The target was a DUF1569 domain-containing protein from Roseivirga.

Target sequence: MDKHFDKIESLIPLRDSLNAEVSKSDVAWHIDHMLKVVNKIYDSLSSSDPTEYKYQFSLARPFVFLWGDFPRGIATSPKVVLPPDNINTADIYTQLKEARDKMDRFDELPKKSFFYHFAFKNLNRRRTKRFIEVHTKHHLKIIRDILKS

Starting minibinder sequence: LDEVLRRIATVLIRMERIAQQAARNSNIDHQDMYKGGRPDLSFFSPEARRAYLDLAREFRRLFREFIRELRRALRNQ

Structure prediction before any mutation:
């Protein structure tokens, strides 16, 4: 994740870049969303009770994790990870610092810490780390496509 | 192979989104809809059930294509 956070930080100066053929949202939206997802998922893992972890089968998980990307434009993000209408750059830096600190401590969480995803069901610590990487790569790929114009 | 995986991921996530919406419409937690890895279709409207089952059929077609593409890729390695 460190390389991804370094890439995110390098893109902050380009925050207002937009390409409507690629995304309805600008670069700032994708950055804020990625960081909210990292921070919120860590909080969900940290607050979970590992003794309550139950494996749940998901047909979608192996195909998405093998593909290493998410389909665009078919899933609605929960409100808690949606960026505000006005995104402050200072808030992006705050979220980035928080996300770095949380990911540096990620492996200190119990192995059966978990978070529930509507498509992938219960994701333990290891599978959640893979989810975060795929989700972050997905949005960085969208940003790359925005900036190619 | 990436294109078949993209299509499979799209179909499967759409199926889960239909199940998620059906759970909202029935005022239950999405997790409570499932028994043994499949959703209880009794919570679905007739329209949602039909859409879900159409997507399940499309998944089976794409999975056969995925297997063919995988065999071709392994033969070339």
């Amino acid at each position: 994740m460190d390389k991804h956070f370094d890439k995110i930080e390098s893109l902050i100066p380009l925050r207002d870049s937009l390409n409507a053929e690629v995304s309805k949202s600008d670069v700032a939206w994708h950055i804020d969303h990625m960081l909210k997802v990292v921070n919120k998922i860590y909080d969900s893992l940290s607050s979970s009770d590992p003794t309550e972890y139950k494996y749940q089968f998901s047909l979608a998980r192996p195909f998405v994790f093998l593909w290493g990307d998410f389909p665009r434009g078919i899933a609605t993000s929960p409100k808690v990870v949606l960026p505000p209408d006005n995104i402050n750059t200072a808030d992006i830096y705050t979220q980035l610092k928080e996300a770095r600190d949380k990911m540096d401590r990620f492996d200190e969480l119990p192995k059966k810490s978990f978070f529930y995803h509507f498509a992938f069901k219960n994701l333990n610590r290891r599978r959640t780390k893979r989810f975060i990487e795929v989700h972050t790569k997905h949005h960085l790929k969208i940003i790359r496509d925005i900036l190619k114009s | 192979l990436d294109e078949v995986l993209r299509r499979i991921a799209t179909v499967l996530i759409r199926m889960e989104r239909i199940a998620q919406q059906a759970a909202r419409n029935s005022n239950i937690d999405h997790q409570d809809m499932y028994k043994g890895g499949r959703p209880d279709l009794s919570f679905f409207s007739p329209e949602a059930r039909r859409a879900y089952l159409d997507l399940a059929r499309e998944f089976r077609r794409l999975f056969r294509e995925f297997i063919r593409e995988l065999r071709r890729a392994l033969r070339n390695q």

Every structure and every effect on binding described here was predicted by computer, and none was measured.

## Mutant 1: L5Y+L12K+F66W

Three hydrophobic binder residues changed together. L5 had rested against the target's L66 and W67, L12 against its L59, A60 and F63, and F66 against its F63 and L66. The predicted interaction suffered badly, and the starting sequence remained the working design.

No reliable bound arrangement emerged. Larger rings may have crowded the interface, or lysine's charge may have suited the greasy surface poorly, but this mutant could not separate those effects.

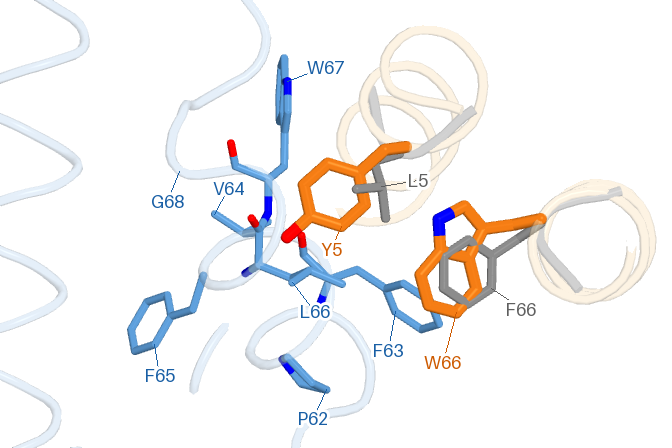
L5Y and F66W overlaid on the earlier design's pose near target F63, L66 and W67, with old side chains gray, new ones orange and target residues blue. The close-ups each come from a single predicted structure, whose polar contacts are dashed; some don't hold up in repeat predictions, and the text doesn't count them.

## Mutant 2: I8M

I8, on the binder's first helix, had leaned on target F63. In the model, the I8M variant engaged the target far less strongly than the working design did, and it was dropped.

Its position on the target was uncertain. Both side chains are hydrophobic, so shape may have mattered: isoleucine is compact and branched, whereas methionine is longer and more flexible.

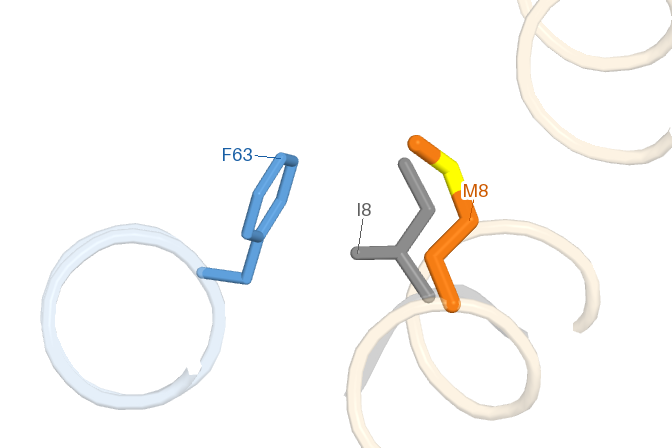
I8M beside target F63.

## Mutant 3: Q20E

Farther along the first helix, the binder's Q20 had touched F118 in a target loop. The Q20E variant's predicted grip was looser than before, so glutamine stayed.

Glutamate still reached target F118, leaving no lost contact to explain the decline. A negative charge may simply have been less welcome beside the aromatic ring than a neutral amide.

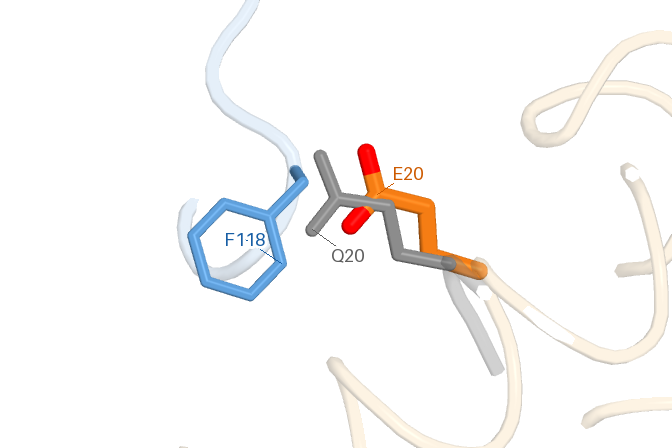
Q20E beside target F118.

## Mutant 4: R17M

R17, also on the binder's first helix, had formed a hydrogen bond with target T76. The computed interaction benefited from R17M, which entered the working design.

Methionine gave up that bond and settled against target I74, A75 and F118. Nearby, binder I13 exchanged target F118 for V64 and F120, while binder A9 and T10 lost touch with target P71 and I74, respectively. A nonpolar side chain probably suited this largely hydrophobic patch better than a charged one.

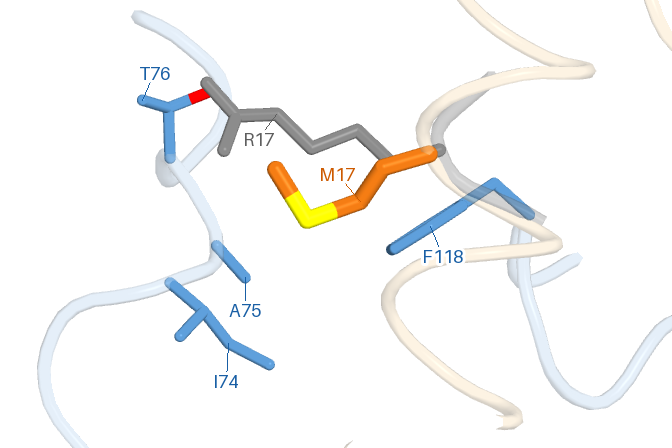
R17M among target I74, A75, T76 and F118.

## Mutant 5: A9S+N25D+Y34V

On the binder's first helix, A9 had touched target W67 and N25 had no steady partner. Y34, in the binder's loop, had lain against target K121 and hydrogen-bonded to it. This variant was predicted to engage the target about as strongly as the working design did, and was not adopted.

Serine bonded to the backbone of target F63 and touched V64 and W67. Valine only grazed target K121, and aspartate found no partner. A gain at position 9 may have offset a loss at 34.

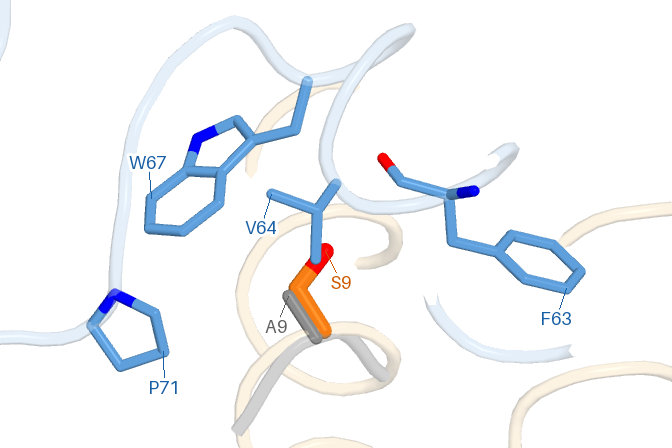
A9S near target F63, V64, W67 and P71.

## Mutant 6: D2I+L5H+Q31V

Near the binder's N-terminus, D2 had brushed target W67, and L5 had sat against target L66 and W67. The binder's loop residue Q31 had touched target Y116. The modelled grip was far looser than before, and all three substitutions were discarded.

There was no dependable complex to inspect. Putting a polar ring where leucine had met two hydrophobic residues was one plausible cause, though the other substitutions could have contributed.

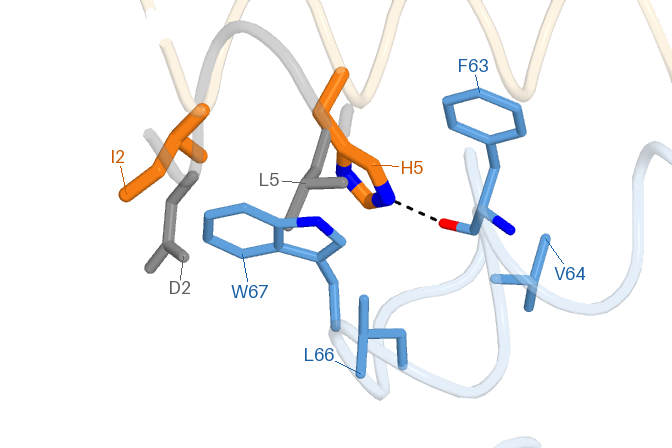
L5H and D2I near target F63, V64, L66 and W67.

## Mutant 7: A9S+L12G+F63Y

Binder A9 had contacted target W67, and binder L12 had covered target L59, A60 and F63. The binder's own F63, on its second helix, had met the target's F63. The predicted interaction was essentially unaffected, and the working design stood.

Serine bonded to the backbone of target F63 and V64, and tyrosine preserved the contact between rings. Glycine scarcely reached target A60. Elsewhere, binder M15 picked up target L59, while binder I13 lost target F120. The new contacts may have compensated for the missing leucine.

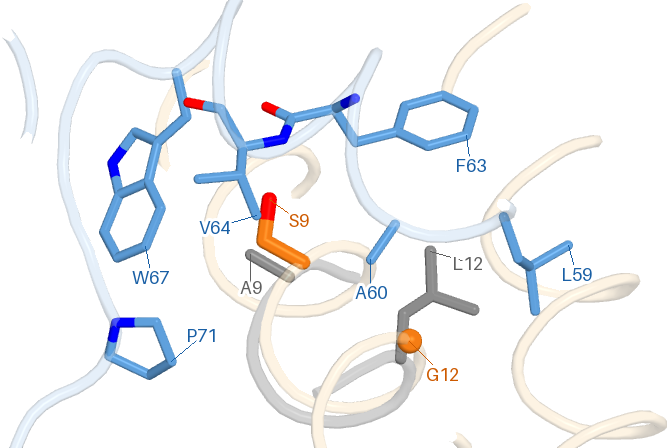
A9S and L12G with target L59, A60, F63, V64, W67 and P71.

## Mutant 8: R6F

R6, on the binder's first helix, had lain against target W67. The R6F variant was computed to engage the target less strongly than the working design did, so arginine was retained.

Phenylalanine touched the same tryptophan, so the contacts alone gave no explanation. Arginine can hold its positive charge against an aromatic face while staying comfortable in water, a combination that may have been useful here.

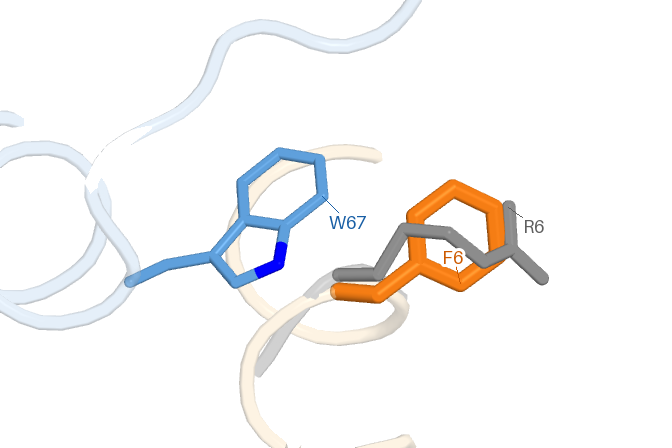
R6F beside target W67.

## Mutant 9: Y34F

This substitution removed the hydroxyl from the binder's loop residue Y34, which had both touched target K121 and hydrogen-bonded to it. The predicted grip was neither appreciably tighter nor looser, and tyrosine stayed.

Phenylalanine lost the bond but remained against the lysine, suggesting that the bond added little. Hydrogen bonds near a protein's surface often bring small returns because water competes for both partners.

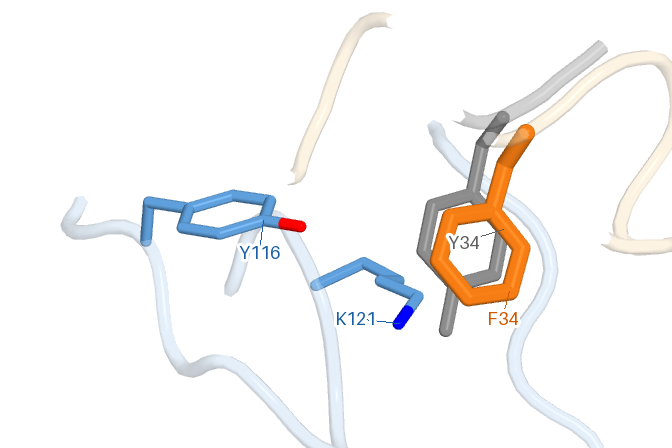
Y34F near target Y116 and K121.

## Mutant 10: R64P

R64 sat on the binder's second helix and had no lasting contact with the target. The modelled interaction benefited, and R64P joined R17M in the working design.

Proline made no steady contact either, so the interface did not explain the gain. Proline usually disrupts helices and might have altered how this one sat, but that was only a guess and offered no general rule.

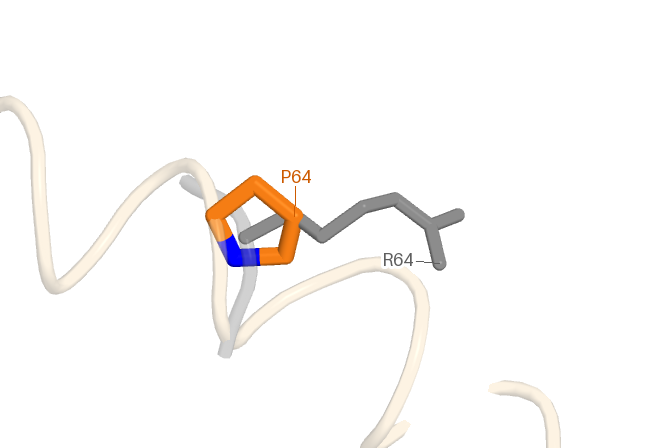
R64P, with no target residue close enough to show.

## Mutant 11: D2E+A9S+H30N

Binder D2 had grazed target W67, and binder A9 had rested on it. In the binder's loop, H30 had hydrogen-bonded to target Y116 and touched F118. This variant was predicted to engage the target more strongly than the working design did, and all three substitutions were carried forward.

Serine bonded to the backbone of target F63 and V64 while fitting against V64 and W67. Asparagine kept histidine's contacts and added packing against target Y116. Glutamate only skimmed target W67 and K141, and binder Q31 lost a hydrogen bond to target Q56. Serine and asparagine both looked like plausible contributors, but neither could be credited alone, and A9S had already appeared in two mutants with no net gain.

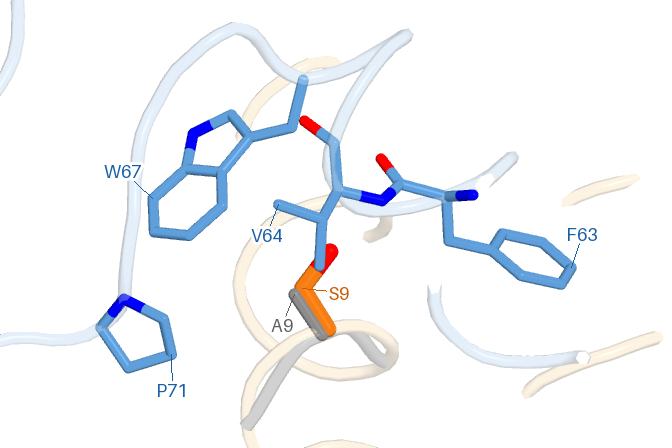
A9S alongside target F63, V64, W67 and P71.

## Mutant 12: F59Y

F59, on the binder's second helix, had pressed against target L59 and F63. The F59Y variant's computed grip was about the same as before, and the substitution was left out.

Tyrosine kept both contacts, although binder F66 lost touch with target L66. The ring probably did the work at this position, with the hydroxyl merely tolerated.

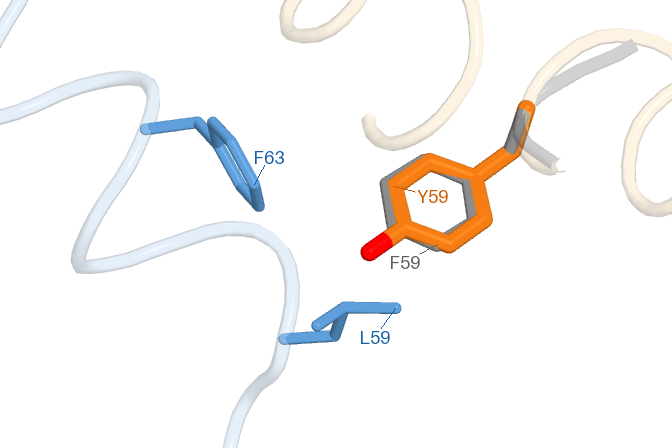
F59Y beside target L59 and F63.

## Mutant 13: L5Y

The binder's L5, which had nestled against target L66 and W67, was now changed alone. The predicted interaction suffered severely, so leucine stayed.

The variant could not be placed on the target with confidence. L5Y might therefore have been enough to explain mutant 1. Together with the mutant containing L5H, this suggested a site that suited an aliphatic side chain better than a rigid ring bearing polar atoms.

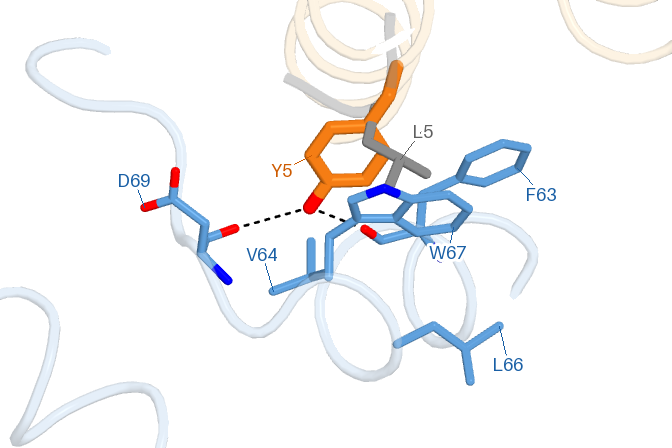
L5Y near target F63, V64, L66, W67 and D69.

## Mutant 14: N30Q+Y34V+D54A

In the binder's loop, N30 had bonded to target Y116 and touched both Y116 and F118, while Y34 had held target K121. D54, on the binder's second helix, had no steady partner. In the model, this variant engaged the target less strongly than the working design did, and it was set aside.

Glutamine traded asparagine's contacts for a bond to the backbone of target F118. Neither valine nor alanine made lasting contact, though binder Q31 regained its bond to target Q56. Reduced packing by the loop was a likely cause.

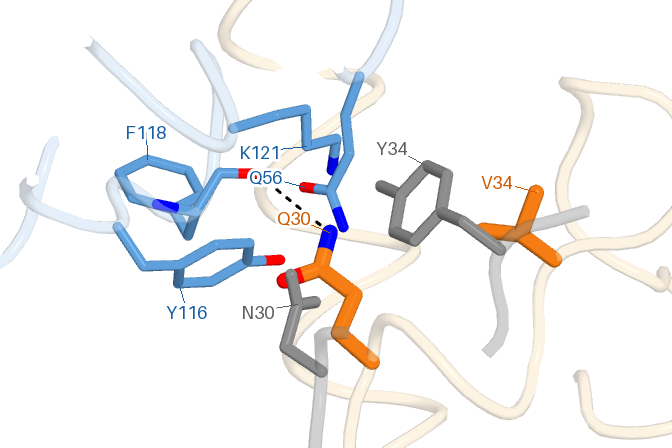
N30Q and Y34V with target Q56, Y116, F118 and K121.

## Mutant 15: S9I

S9, on the binder's first helix, had bonded to the backbone of target F63 and V64 and touched V64 and W67. The S9I variant's predicted grip was looser than before, and serine was kept.

Isoleucine reached target F63, V64, W67 and P71, but its side chain could not form hydrogen bonds. Its neighbors shifted too: binder E2, L5 and T10 gained packing against target W67, F63 and I74, respectively, while binder T10 lost target P71 and binder I13 lost target V64 and P71. The extra bulk may have nudged the helix out of its preferred seat.

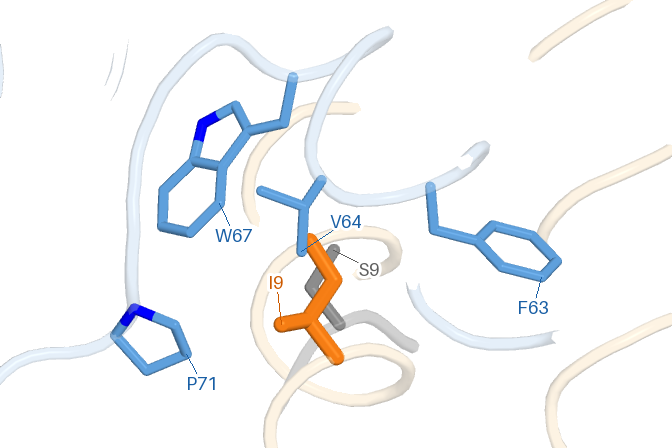
S9I among target F63, V64, W67 and P71.

## Mutant 16: L12A+N30Q+F63Y

Binder L12 had spanned target L59, A60 and F63, binder N30 had engaged target Y116 and F118, and binder F63 had met target F63. The computed interaction suffered, leaving the working design unchanged.

Alanine retained target L59 and A60 but lost F63, which the new tyrosine still touched. Glutamine left target Y116, lying against F118 and bonding to its backbone. Binder L5 and M15 gained contact with target F63 and L59, respectively. Since mutant 7 had tolerated F63Y with an even smaller residue at position 12, suspicion fell on N30Q, although the backgrounds differed.

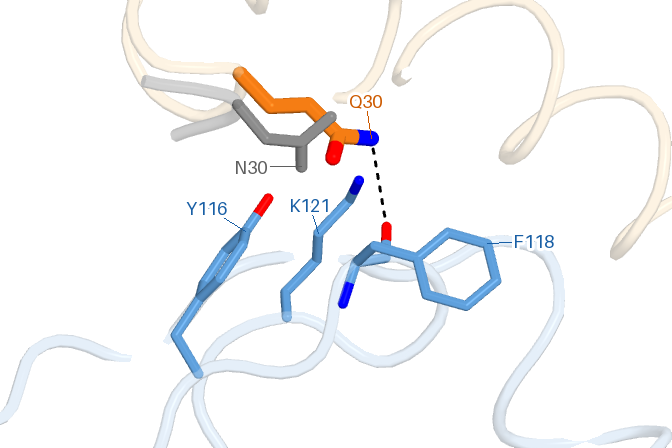
N30Q near target Y116, F118 and K121.

## Mutant 17: N30Q+Y34T+D40N

All three substitutions lay in the binder's loop. N30 had contacted target Y116 and F118, Y34 had bonded to target K121, and D40 had no regular partner. The variant was expected to engage the target less strongly than the working design did, and was not kept.

Glutamine again favored target F118 at the expense of Y116, threonine hardly reached target K121, and the new asparagine made no steady contact. Every mutant containing N30Q had fared worse, hinting that the extra methylene spoiled the fit to target Y116, but the substitution was never tested alone.

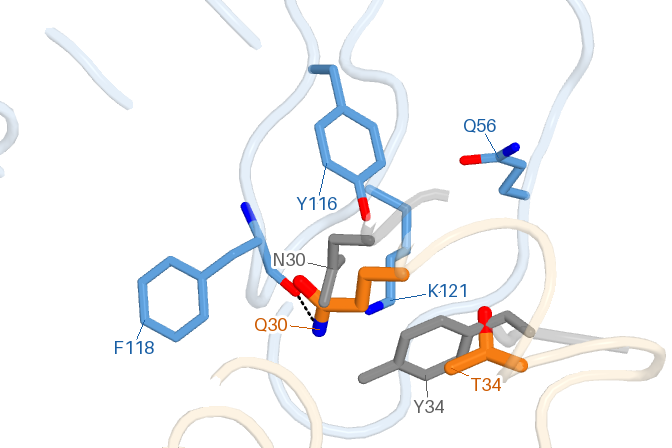
N30Q and Y34T with target Q56, Y116, F118 and K121.

## What this target wanted

The best design overall was mutant 11, carrying D2E+A9S+R17M+H30N+R64P relative to the start. Its predicted binding was far better than the starting design's, and its interface was modelled with confidence.

Final sequence: LEEVLRRISTVLIRMEMIAQQAARNSNIDNQDMYKGGRPDLSFFSPEARRAYLDLAREFRRLFPEFIRELRRALRNQ

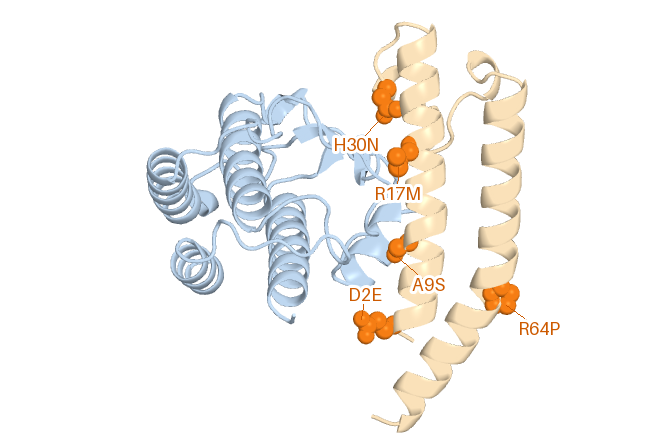
The whole final complex, with the target pale blue, the binder pale orange and side chains that differ from the start shown as orange spheres.

The predictions favored a hydrophobic binder face against the target's L59, F63, V64, L66 and W67. On the binder, leucine at 5 and isoleucine at 8 were especially sensitive to replacement, and arginine at 6 outperformed phenylalanine. Position 9 preferred serine, small and able to bond to the target backbone, over isoleucine. Aromatic rings at 59, 63 and 66 completed this face along with L12, whose side chain was dispensable in one combination.

Against the target's loops, the predictions favored nonpolar methionine at binder position 17, beside I13, and neutral glutamine at 20. The best design also paired binder N30 with target Y116, and met target K121 with an untested salt bridge from binder E16 and a ring at position 34, where tyrosine and phenylalanine served about equally.

The binder changes to avoid, by these predictions, were polar rings at 5, phenylalanine at 6, methionine at 8, bulk at 9, negative charge at 20 and, less certainly, glutamine at 30.